# Substitutions in an antibody Fv against an ArsR family regulator

The target was an ArsR family transcriptional regulator from Bacteroidota, possibly a single domain of it.

Target sequence: MTYTKKERFSKRYQYISTLSRALSHPARLAILDYLAQQNQCVSGDITDKIPLSRPTVSQHLQELRKAGLIKGSISGKHVYYCVNAENIKQMEQELHNFLWGLAARAVPCEIGEH

Starting Fv, with heavy chain (HC) and light chain (LC) each numbered sequentially: VH: QVQLQESGAEVMKPGASVKISCKATGYTFTDYDMEWMKQRPGGGLEYIGEIWPKVGSTYYNEKFKGKATFTADTSSNTAYMQLSSLTSEDSAVYYCARIYGPEMYWGQGTTLTVSS VL: DIELTQSPATLSVTPGDSVSLSCRASQSVEYLLHWYQQKSHEPPRLLIKYASVLDSGIPSRFSGSGSGTDFTLSINSVETEDFGMYFCGQKIFNLRTFGGGTKLEIK

The two are predicted to dock like this:
């Protein structure tokens, strides 16, 4: 097993890093968009909406759930997922502050290339 | 232009309840949290909590749990804060605010006076 | 909970003086500290965002510095319109907190 060095950094950087990793795959973005369009939690197989195999979709759903971007049923014979809107709202606020803070504090770069 | 218009000043007796309104114009009401702040005379600002009008979810500073209750009416673009069981310590100016990152829009403030 | 402690509570100065206001956080807020000005009977106004960045329209006599837990607001050559209350504030995750304020008043 491997000891991660992420614990040396602030909780906020660890939070943003986890979010960024969850969003780093186009399939996961497509799954999130599909789930957000539904008016209730989606149940069953979504492979007719997402062009990936069932094992691959299942892996992406688990990654999204671990990151807190979706929440799902833990019922033994029923599995369903929906977007965790409150967590996404908070994640968006933290990511905005990070990126906007970078842009606001950035100074002009003096790389004179022509 | 973003504008937040609060309801007028209130004078209340101890033990009563009051409901302060904050009408939002100039932006999509459901896209942003509405925050509430308290400021006693000569004192600093205290964050009471917030509501996200889209889903009605709330967050309360622990100091104000049981004291403040937030609601929002998306048909009128109005947020509400109810303060219950008023005491003289509730006498203050109350602000609603839309704050996103460093960007801020504040209501004009509602003065609440609780006197016996 | 992140407490913000401002000092001094009051600064009495003559127009033209230069001043520094302090804000200390109980734990690191990185660069996510903002400075606000409040005049009588008005809501707060943003002066400095992200510790050191002047908000649009704020005079260059204002500046901010610091990171982590120790922050400073400086006013070079105070003008008469600068008198009032100054607050530092932050919001990491869900809890917004403000410092107790520094009153800048005419000597």
């Amino acid at each position: 097993m491997t000891y991660t060095k992420k614990e040396r950094f602030s909780k906020r950087y660890q939070y943003i890093s986890t979010l960024s990793r969850a969003l780093s795959h186009p399939a996961r973005l497509a799954i999130l968009d599909y789930l957000a369009q539904q008016n209730q939690c989606v149940s069953g197989d979504i492979t007719d909406k997402i062009p990936l195999s069932r094992p691959t979709v299942s892996q992406h759903l688990q990654e999204l759930r671990k990151a807190g971007l979706i929440k799902g049923s833990i019922s033994g014979k029923h599995v369903y997922y929906c977007v965790n809107a409150e967590n996404i709202k908070q994640m968006e606020q933290e990511l905005h502050n990070f990126l906007w803070g970078l842009a606001a504090r950035a100074v002009p770069c003096e790389i004179g290339e022509h | 232009q973003v504008q937040l218009q609060e309801s007028g000043a209130e004078v209340m007796k101890p033990g009563a309840s009051v409901k302060i309104s904050c009408k939002a114009t100039g932006y999509t009401f459901t896209d942003y949290d509405m925050e509430w702040m308290k400021q006693r005379p000569g004192g600093g600002l205290e964050y009471i909590g917030e509501i996200w009008p889209k889903v009605g979810s709330t967050y309360y500073n622990e100091k104000f749990k049981g004291k403040a209750t937030f609601t929002a009416d998306t048909s009128s673009n109005t947020a509400y804060m109810q303060l219950s069981s008023l005491t003289s310590e509730d006498s203050a100016v109350y602000y609603c605010a839309r704050i996103y990152g460093p960007e801020m829009y504040w209501g004009q403030g509602t003065t609440l006076t609780v006197s016996s | 909970d992140i407490e913000l402690t401002q000092s001094p509570a009051t600064l009495s100065v003559t127009p033209g003086d230069s001043v520094s206001l302090s804000c200390r956080a109980s734990q690191s807020v990185e660069y996510l500290l903002h400075w606000y000005q409040q005049k009588s009977h008005e809501p707060p106004r943003l002066l400095i965002k992200y510790a050191s960045v002047l908000d649009s329209g704020i005079p260059s006599r204002f500046s901010g510095s610091g990171s982590g837990t120790d922050f400073t607001l400086s006013i070079n050559s105070v003008e008469t319109e600068d008198f009032g209350m100054y607050f530092c504030g932050q919001k990491i995750f869900n809890l917004r907190t403000f410092g107790g304020g520094t009153k800048l008043e005419i000597k």

All structures and binding effects described here were predicted by computation rather than measured.

1. With LC Tyr50→Phe in CDR-L2, the prediction was that the variant bound about as well as the parent, the starting Fv, which was kept. Removing the hydroxyl cost a hydrogen bond to target Asn97, but the ring still lay against target Trp100, Gly101, Ala104 and Arg105. That bond apparently contributed little.

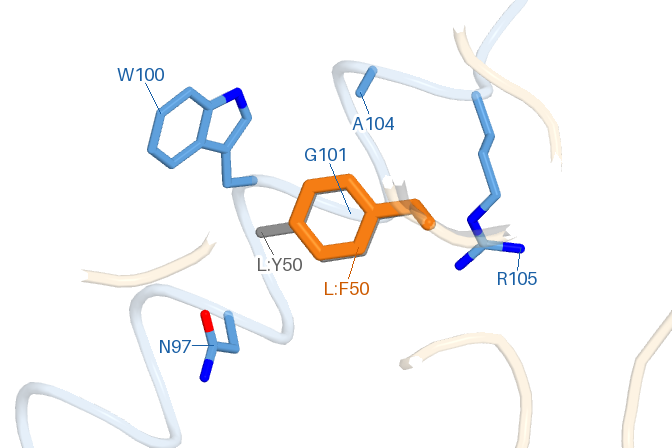
LC Tyr50→Phe, with the old side chain in gray, the new one in orange, and target Asn97, Trp100, Gly101, Ala104 and Arg105 in blue. In every panel, a dashed line is a polar contact in that particular model; the text goes by what most predictions agree on, which may be fewer bonds.

2. The affinity of the LC Tyr31→Asn variant was estimated to be far lower than the parent's, and it was set aside. This CDR-L1 tyrosine had rested against target Arg105. The variant could not be placed reliably on the target, so it was unclear whether the fault lay in losing the ring or introducing the amide.

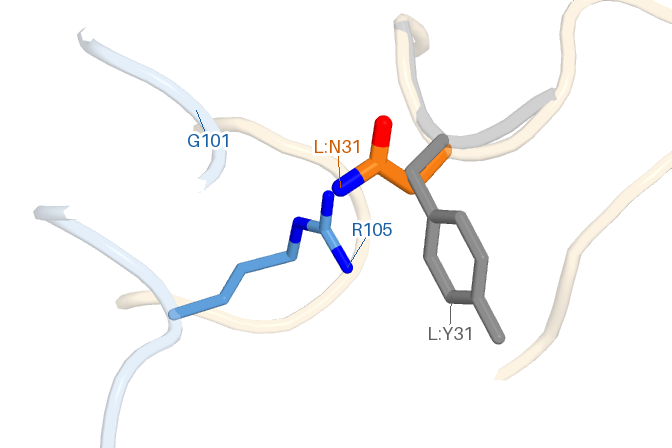
LC Tyr31→Asn, overlaid on the parent's pose, with target Gly101 and Arg105.

3. When LC Phe93→Asn was made in CDR-L3, predicted binding went down, and the parent stayed. Phenylalanine had nestled against target Arg12, Tyr15 and Glu94, with its backbone hydrogen-bonded to Glu94. The variant's binding geometry was uncertain, but a small polar amide would plausibly cover this patch less well than a broad ring.

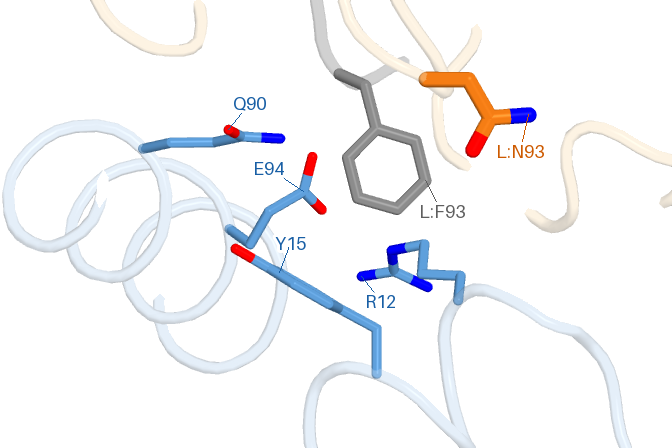
LC Phe93→Asn with target Arg12, Tyr15, Gln90 and Glu94.

4. Of the parent and the LC Glu30→Val variant, the better predicted binder was the parent, which was retained. In CDR-L1, the glutamate had formed a salt bridge with target Arg12 and a hydrogen bond with Ser10, while touching Tyr13. Valine kept only the Tyr13 contact. LC Tyr31 gained a hydrogen bond to the backbone of target Phe98 and contacts with Gly101 and Leu102, but these apparently could not replace the carboxylate's interactions.

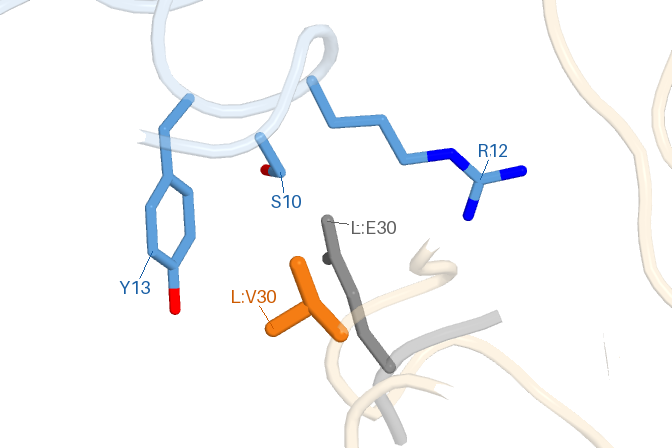
LC Glu30→Val with target Ser10, Arg12 and Tyr13.

5. For HC Asp33→Gln in CDR-H1, the upshot was about the same predicted binding, so the parent was unchanged. Both side chains hydrogen-bonded to target Gln93. A neutral amide served as well as a carboxylate, suggesting that the negative charge was dispensable.

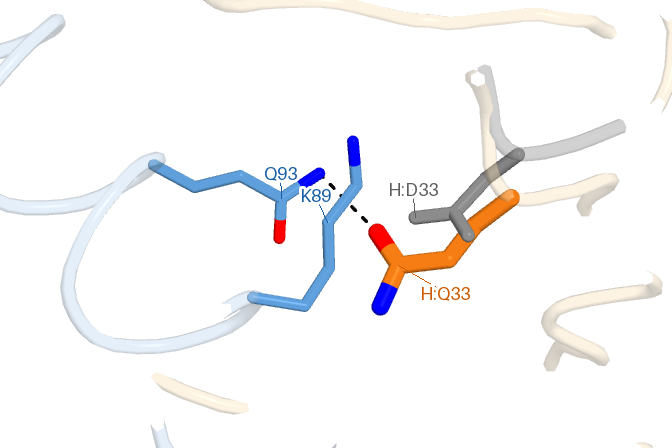
HC Asp33→Gln with target Lys89 and Gln93.

6. The HC Asp33→Tyr variant's affinity was estimated to be higher than the parent's, and it became the new parent. Tyrosine traded the hydrogen bond to target Gln93 for close contact with both Lys89 and Gln93. These long side chains offer methylene groups for a ring to lie against, and covering them probably paid more than the polar contact had.

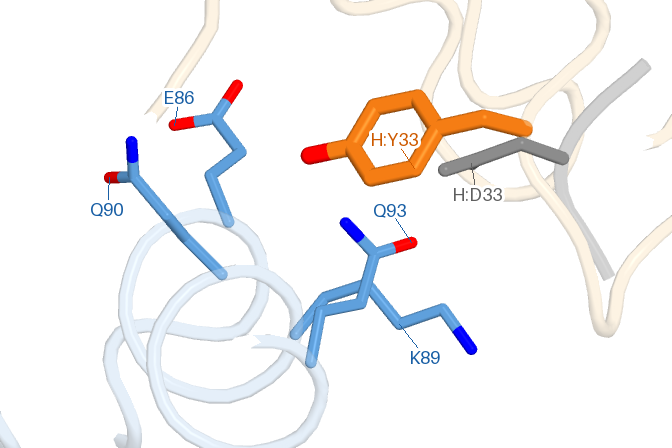
HC Asp33→Tyr with target Glu86, Lys89, Gln90 and Gln93.

7. On making LC Tyr50→His, modelled binding stayed about level, and the substitution was not kept. The smaller ring touched target Asn97, Trp100 and Gly101, but lost the Asn97 hydrogen bond and no longer reached Ala104 or Arg105. LC Val53 also lost target Arg105, while LC Lys49 gained Trp100. All the rings tried here covered target Trp100 and Gly101, which may have been sufficient.

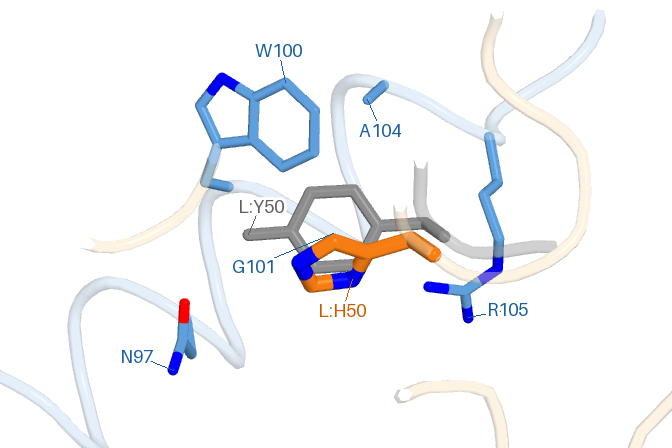
LC Tyr50→His with target Asn97, Trp100, Gly101, Ala104 and Arg105.

8. Between the parent and the HC Gly101→Asn variant, the prediction favored the variant, which was carried forward. The CDR-H3 glycine had only grazed target His96 and Asn97. Asparagine hydrogen-bonded to Asn97, bonded through its backbone to His96, and leaned on Trp100. Nearby, LC Lys49 gained target Trp100, while LC Tyr50 moved its hydrogen bond to the Asn97 backbone and left Ala104. The amide seemed to fill an underused space beside polar partners.

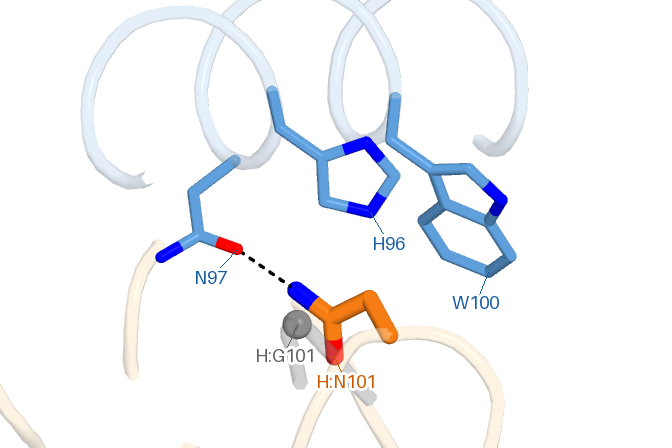
HC Gly101→Asn with target His96, Asn97 and Trp100.

9. With LC Tyr31→Ala, the verdict was much the same predicted binding, and the parent stood. Alanine scarcely reached target Arg105, where tyrosine had made firm contact. The ring was therefore probably not essential in this parent. The earlier result with asparagine may have reflected something particular to that side chain, or to the earlier parent.

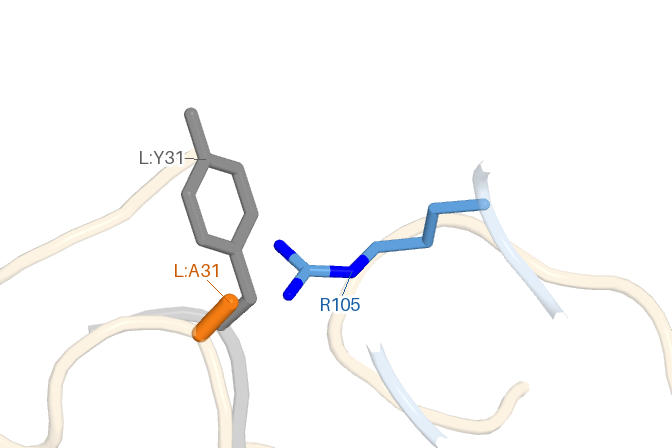
LC Tyr31→Ala with target Arg105.

10. Estimated affinity for the HC Val55→Leu variant was close to that of the parent, which was kept. This CDR-H2 valine brushed target Ala85, and leucine brushed both Ala85 and Glu86. At the rim of the interface, the added carbon apparently buried too little surface to matter.

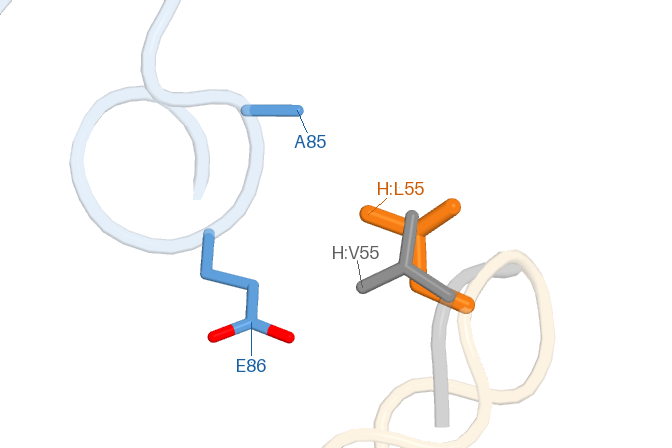
HC Val55→Leu with target Ala85 and Glu86.

11. After HC Asp31→His in CDR-H1, predicted binding held roughly steady, and the substitution was not adopted. Both residues hydrogen-bonded to target Lys89 through their own backbone, an interaction that needs no particular side chain. A new contact between HC Val55 and target Glu86 brought no evident benefit.

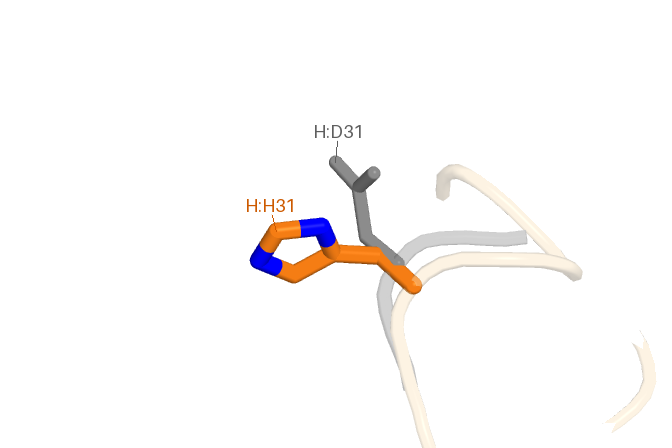
HC Asp31→His, with no target residue near enough to be drawn.

12. Of the parent and the HC Met104→Glu variant, the stronger computed binder was the variant, and it took over as parent. Neither side chain at this CDR-H3 position touched the target consistently. Elsewhere, LC Tyr50 lost contact with target Arg105, and LC Phe93 lost its backbone hydrogen bond to Glu94. The contacts did not explain the gain, although an effect on loop shape or overall charge was possible.

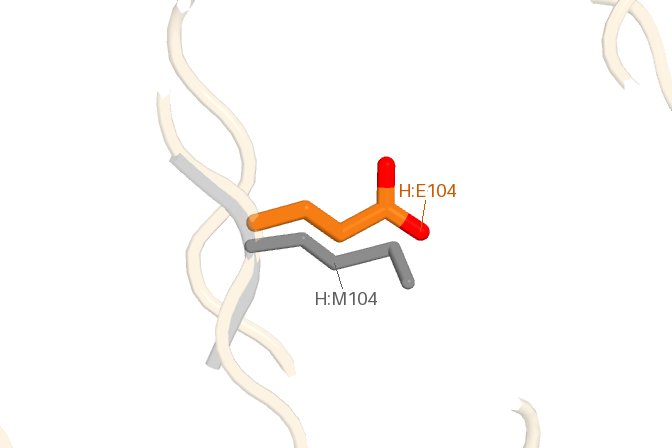
HC Met104→Glu, with no target residue near enough to be drawn.

13. As for LC Leu32→Ile in CDR-L1, the variant was expected to bind worse than the parent and was dropped. Both isomers contacted target Arg12, but HC Tyr100 lost a hydrogen bond that it made to target His96 in the parent. Isoleucine branches closer to the backbone, which may have shifted how the Fv sat on the target.

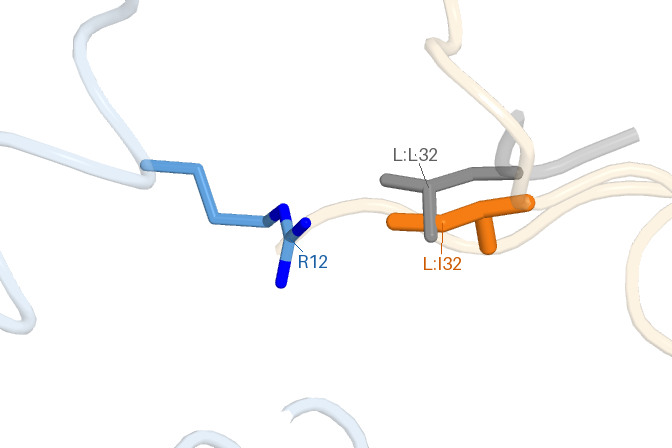
LC Leu32→Ile with target Arg12.

14. The HC Ser57→Leu variant's estimated affinity fell far below that of the parent, which was retained. Like serine, leucine touched target Glu86 from CDR-H2, but a hydrogen bond between LC Asn94 and target Gln90 disappeared. A bulky nonpolar group beside a carboxylate may have crowded the site or hindered its hydration, though the contacts explained so large a loss only partly.

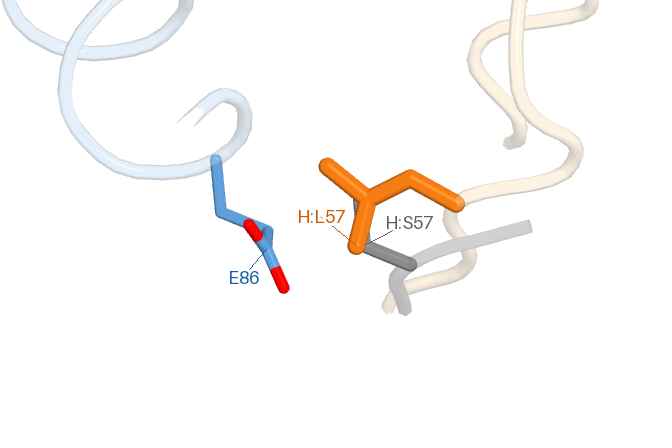
HC Ser57→Leu with target Glu86.

15. When the reversion HC Tyr33→Asp was made, predicted binding dropped steeply, so tyrosine stayed. By now the ring lay against target Lys89 and Gln93, and the residue also hydrogen-bonded to the Gln90 backbone. Aspartate offered only a hydrogen bond to Gln93. HC Tyr100 lost its Gln93 contact and His96 hydrogen bond, and LC Phe93 left target Lys11, despite small LC gains at target Glu94 and Asn97. Tyrosine thus seemed to support neighboring contacts as well as its own.

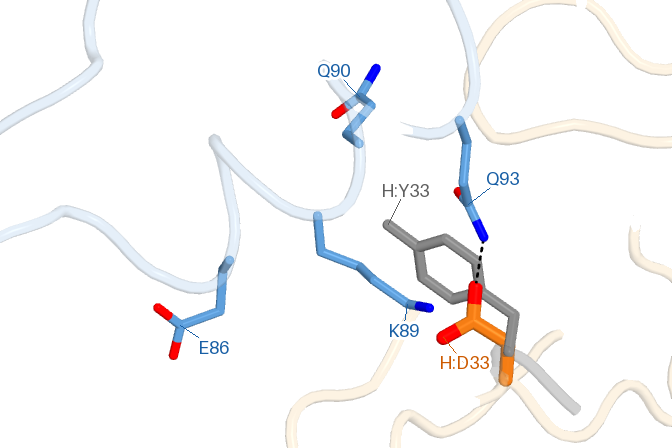
HC Tyr33→Asp with target Glu86, Lys89, Gln90 and Gln93.

16. Comparing the HC Tyr100→Phe variant with the parent, the far better predicted binder was the parent, which remained in place. This CDR-H3 tyrosine had hydrogen-bonded to target Glu92 and His96 while lying against both and against Gln93. Phenylalanine kept only a His96 contact, though LC Tyr50 regained target Arg105. Unlike the hydroxyl of LC Tyr50, this one appeared essential, probably both satisfying polar partners and positioning the ring.

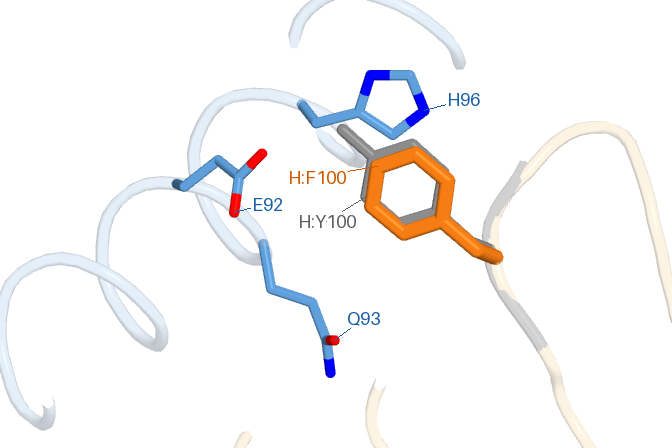
HC Tyr100→Phe with target Glu92, Gln93 and His96.

17. With HC Tyr100→Leu, the forecast was much weaker binding, and the variant was discarded. Leucine lost the tyrosine's contacts and merely skimmed target Asn97. Adjacent HC Asn101 also lost its interactions with target His96, Asn97 and Trp100. Restored hydrogen bonds from LC Tyr50 to target Asn97 and from the LC Phe93 backbone to Glu94 did not compensate. Hydrophobic bulk alone apparently could not anchor the loop.

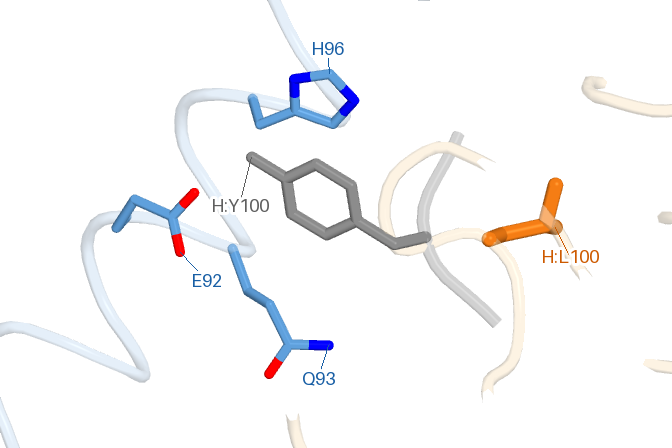
HC Tyr100→Leu with target Glu92, Gln93 and His96.

18. The affinity of the HC Trp52→Glu variant was estimated to be far lower than the parent's, and it was not taken forward. The CDR-H2 indole had covered target Ala85 and Lys89, whereas glutamate made a salt bridge with Lys89. The HC Asp31 backbone bond to target Lys89 was lost, as were the contacts of HC Ser57 with Glu86 and HC Tyr100 with Gln93, against minor LC gains at target Arg12 and Glu94. An ion pair, with its cost in lost hydration, was probably a poor exchange for a broad ring.

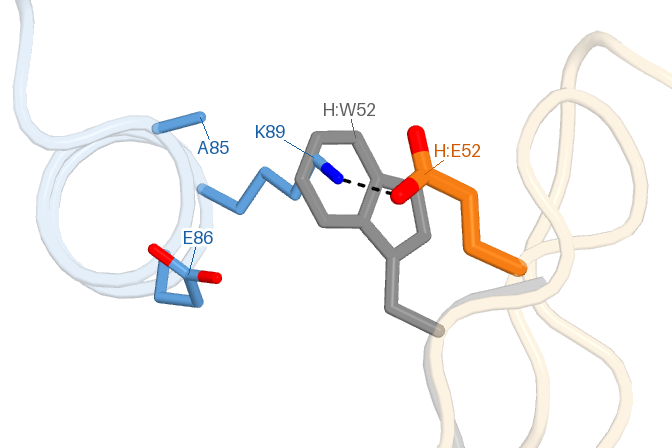
HC Trp52→Glu with target Ala85, Glu86 and Lys89.

The best design overall combined HC Asp33→Tyr, HC Gly101→Asn and HC Met104→Glu. It was predicted to bind far better than the starting Fv, with a confidently modelled interface.

Final Fv: VH: QVQLQESGAEVMKPGASVKISCKATGYTFTDYYMEWMKQRPGGGLEYIGEIWPKVGSTYYNEKFKGKATFTADTSSNTAYMQLSSLTSEDSAVYYCARIYNPEEYWGQGTTLTVSS VL: DIELTQSPATLSVTPGDSVSLSCRASQSVEYLLHWYQQKSHEPPRLLIKYASVLDSGIPSRFSGSGSGTDFTLSINSVETEDFGMYFCGQKIFNLRTFGGGTKLEIK

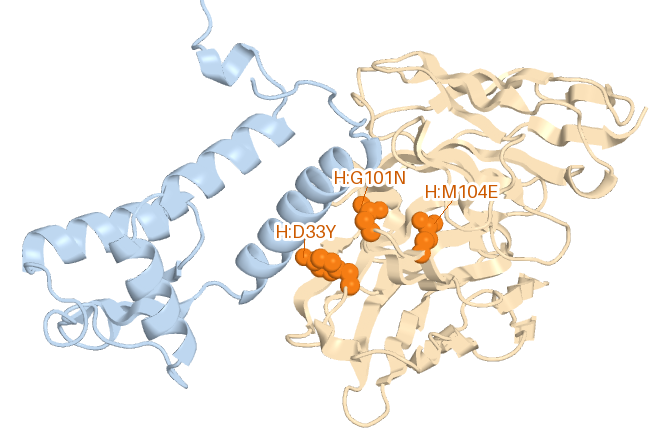
The final complex, with the target in pale blue, the Fv in pale orange, and side chains that differ from the start as orange spheres.

Against this largely helical site, the predictions favored aromatic rings lying across long polar side chains, supported by well-placed polar groups. HC Tyr33 and HC Trp52 covered the target stretch from Ala85 to Gln93, and acidic replacements fared poorly at both, even when they made polar contacts. HC Tyr100 appeared to need its hydroxyl as well as its ring at target Glu92 and His96, while HC Asn101 supplied an amide for Asn97 and contact with Trp100. Glutamate was preferred over methionine at HC position 104, for reasons the contacts left open.

Around target Arg12, the predictions favored a carboxylate at LC Glu30, leucine over isoleucine at LC Leu32, and a ring at LC Phe93. They argued against leucine in place of the small, polar HC Ser57, and against asparagine at LC positions 31 and 93. There was more latitude at LC position 50, which accepted other rings, at LC position 31, which accepted alanine, and at HC positions 31 and 55, but none of those tolerated substitutions improved predicted binding.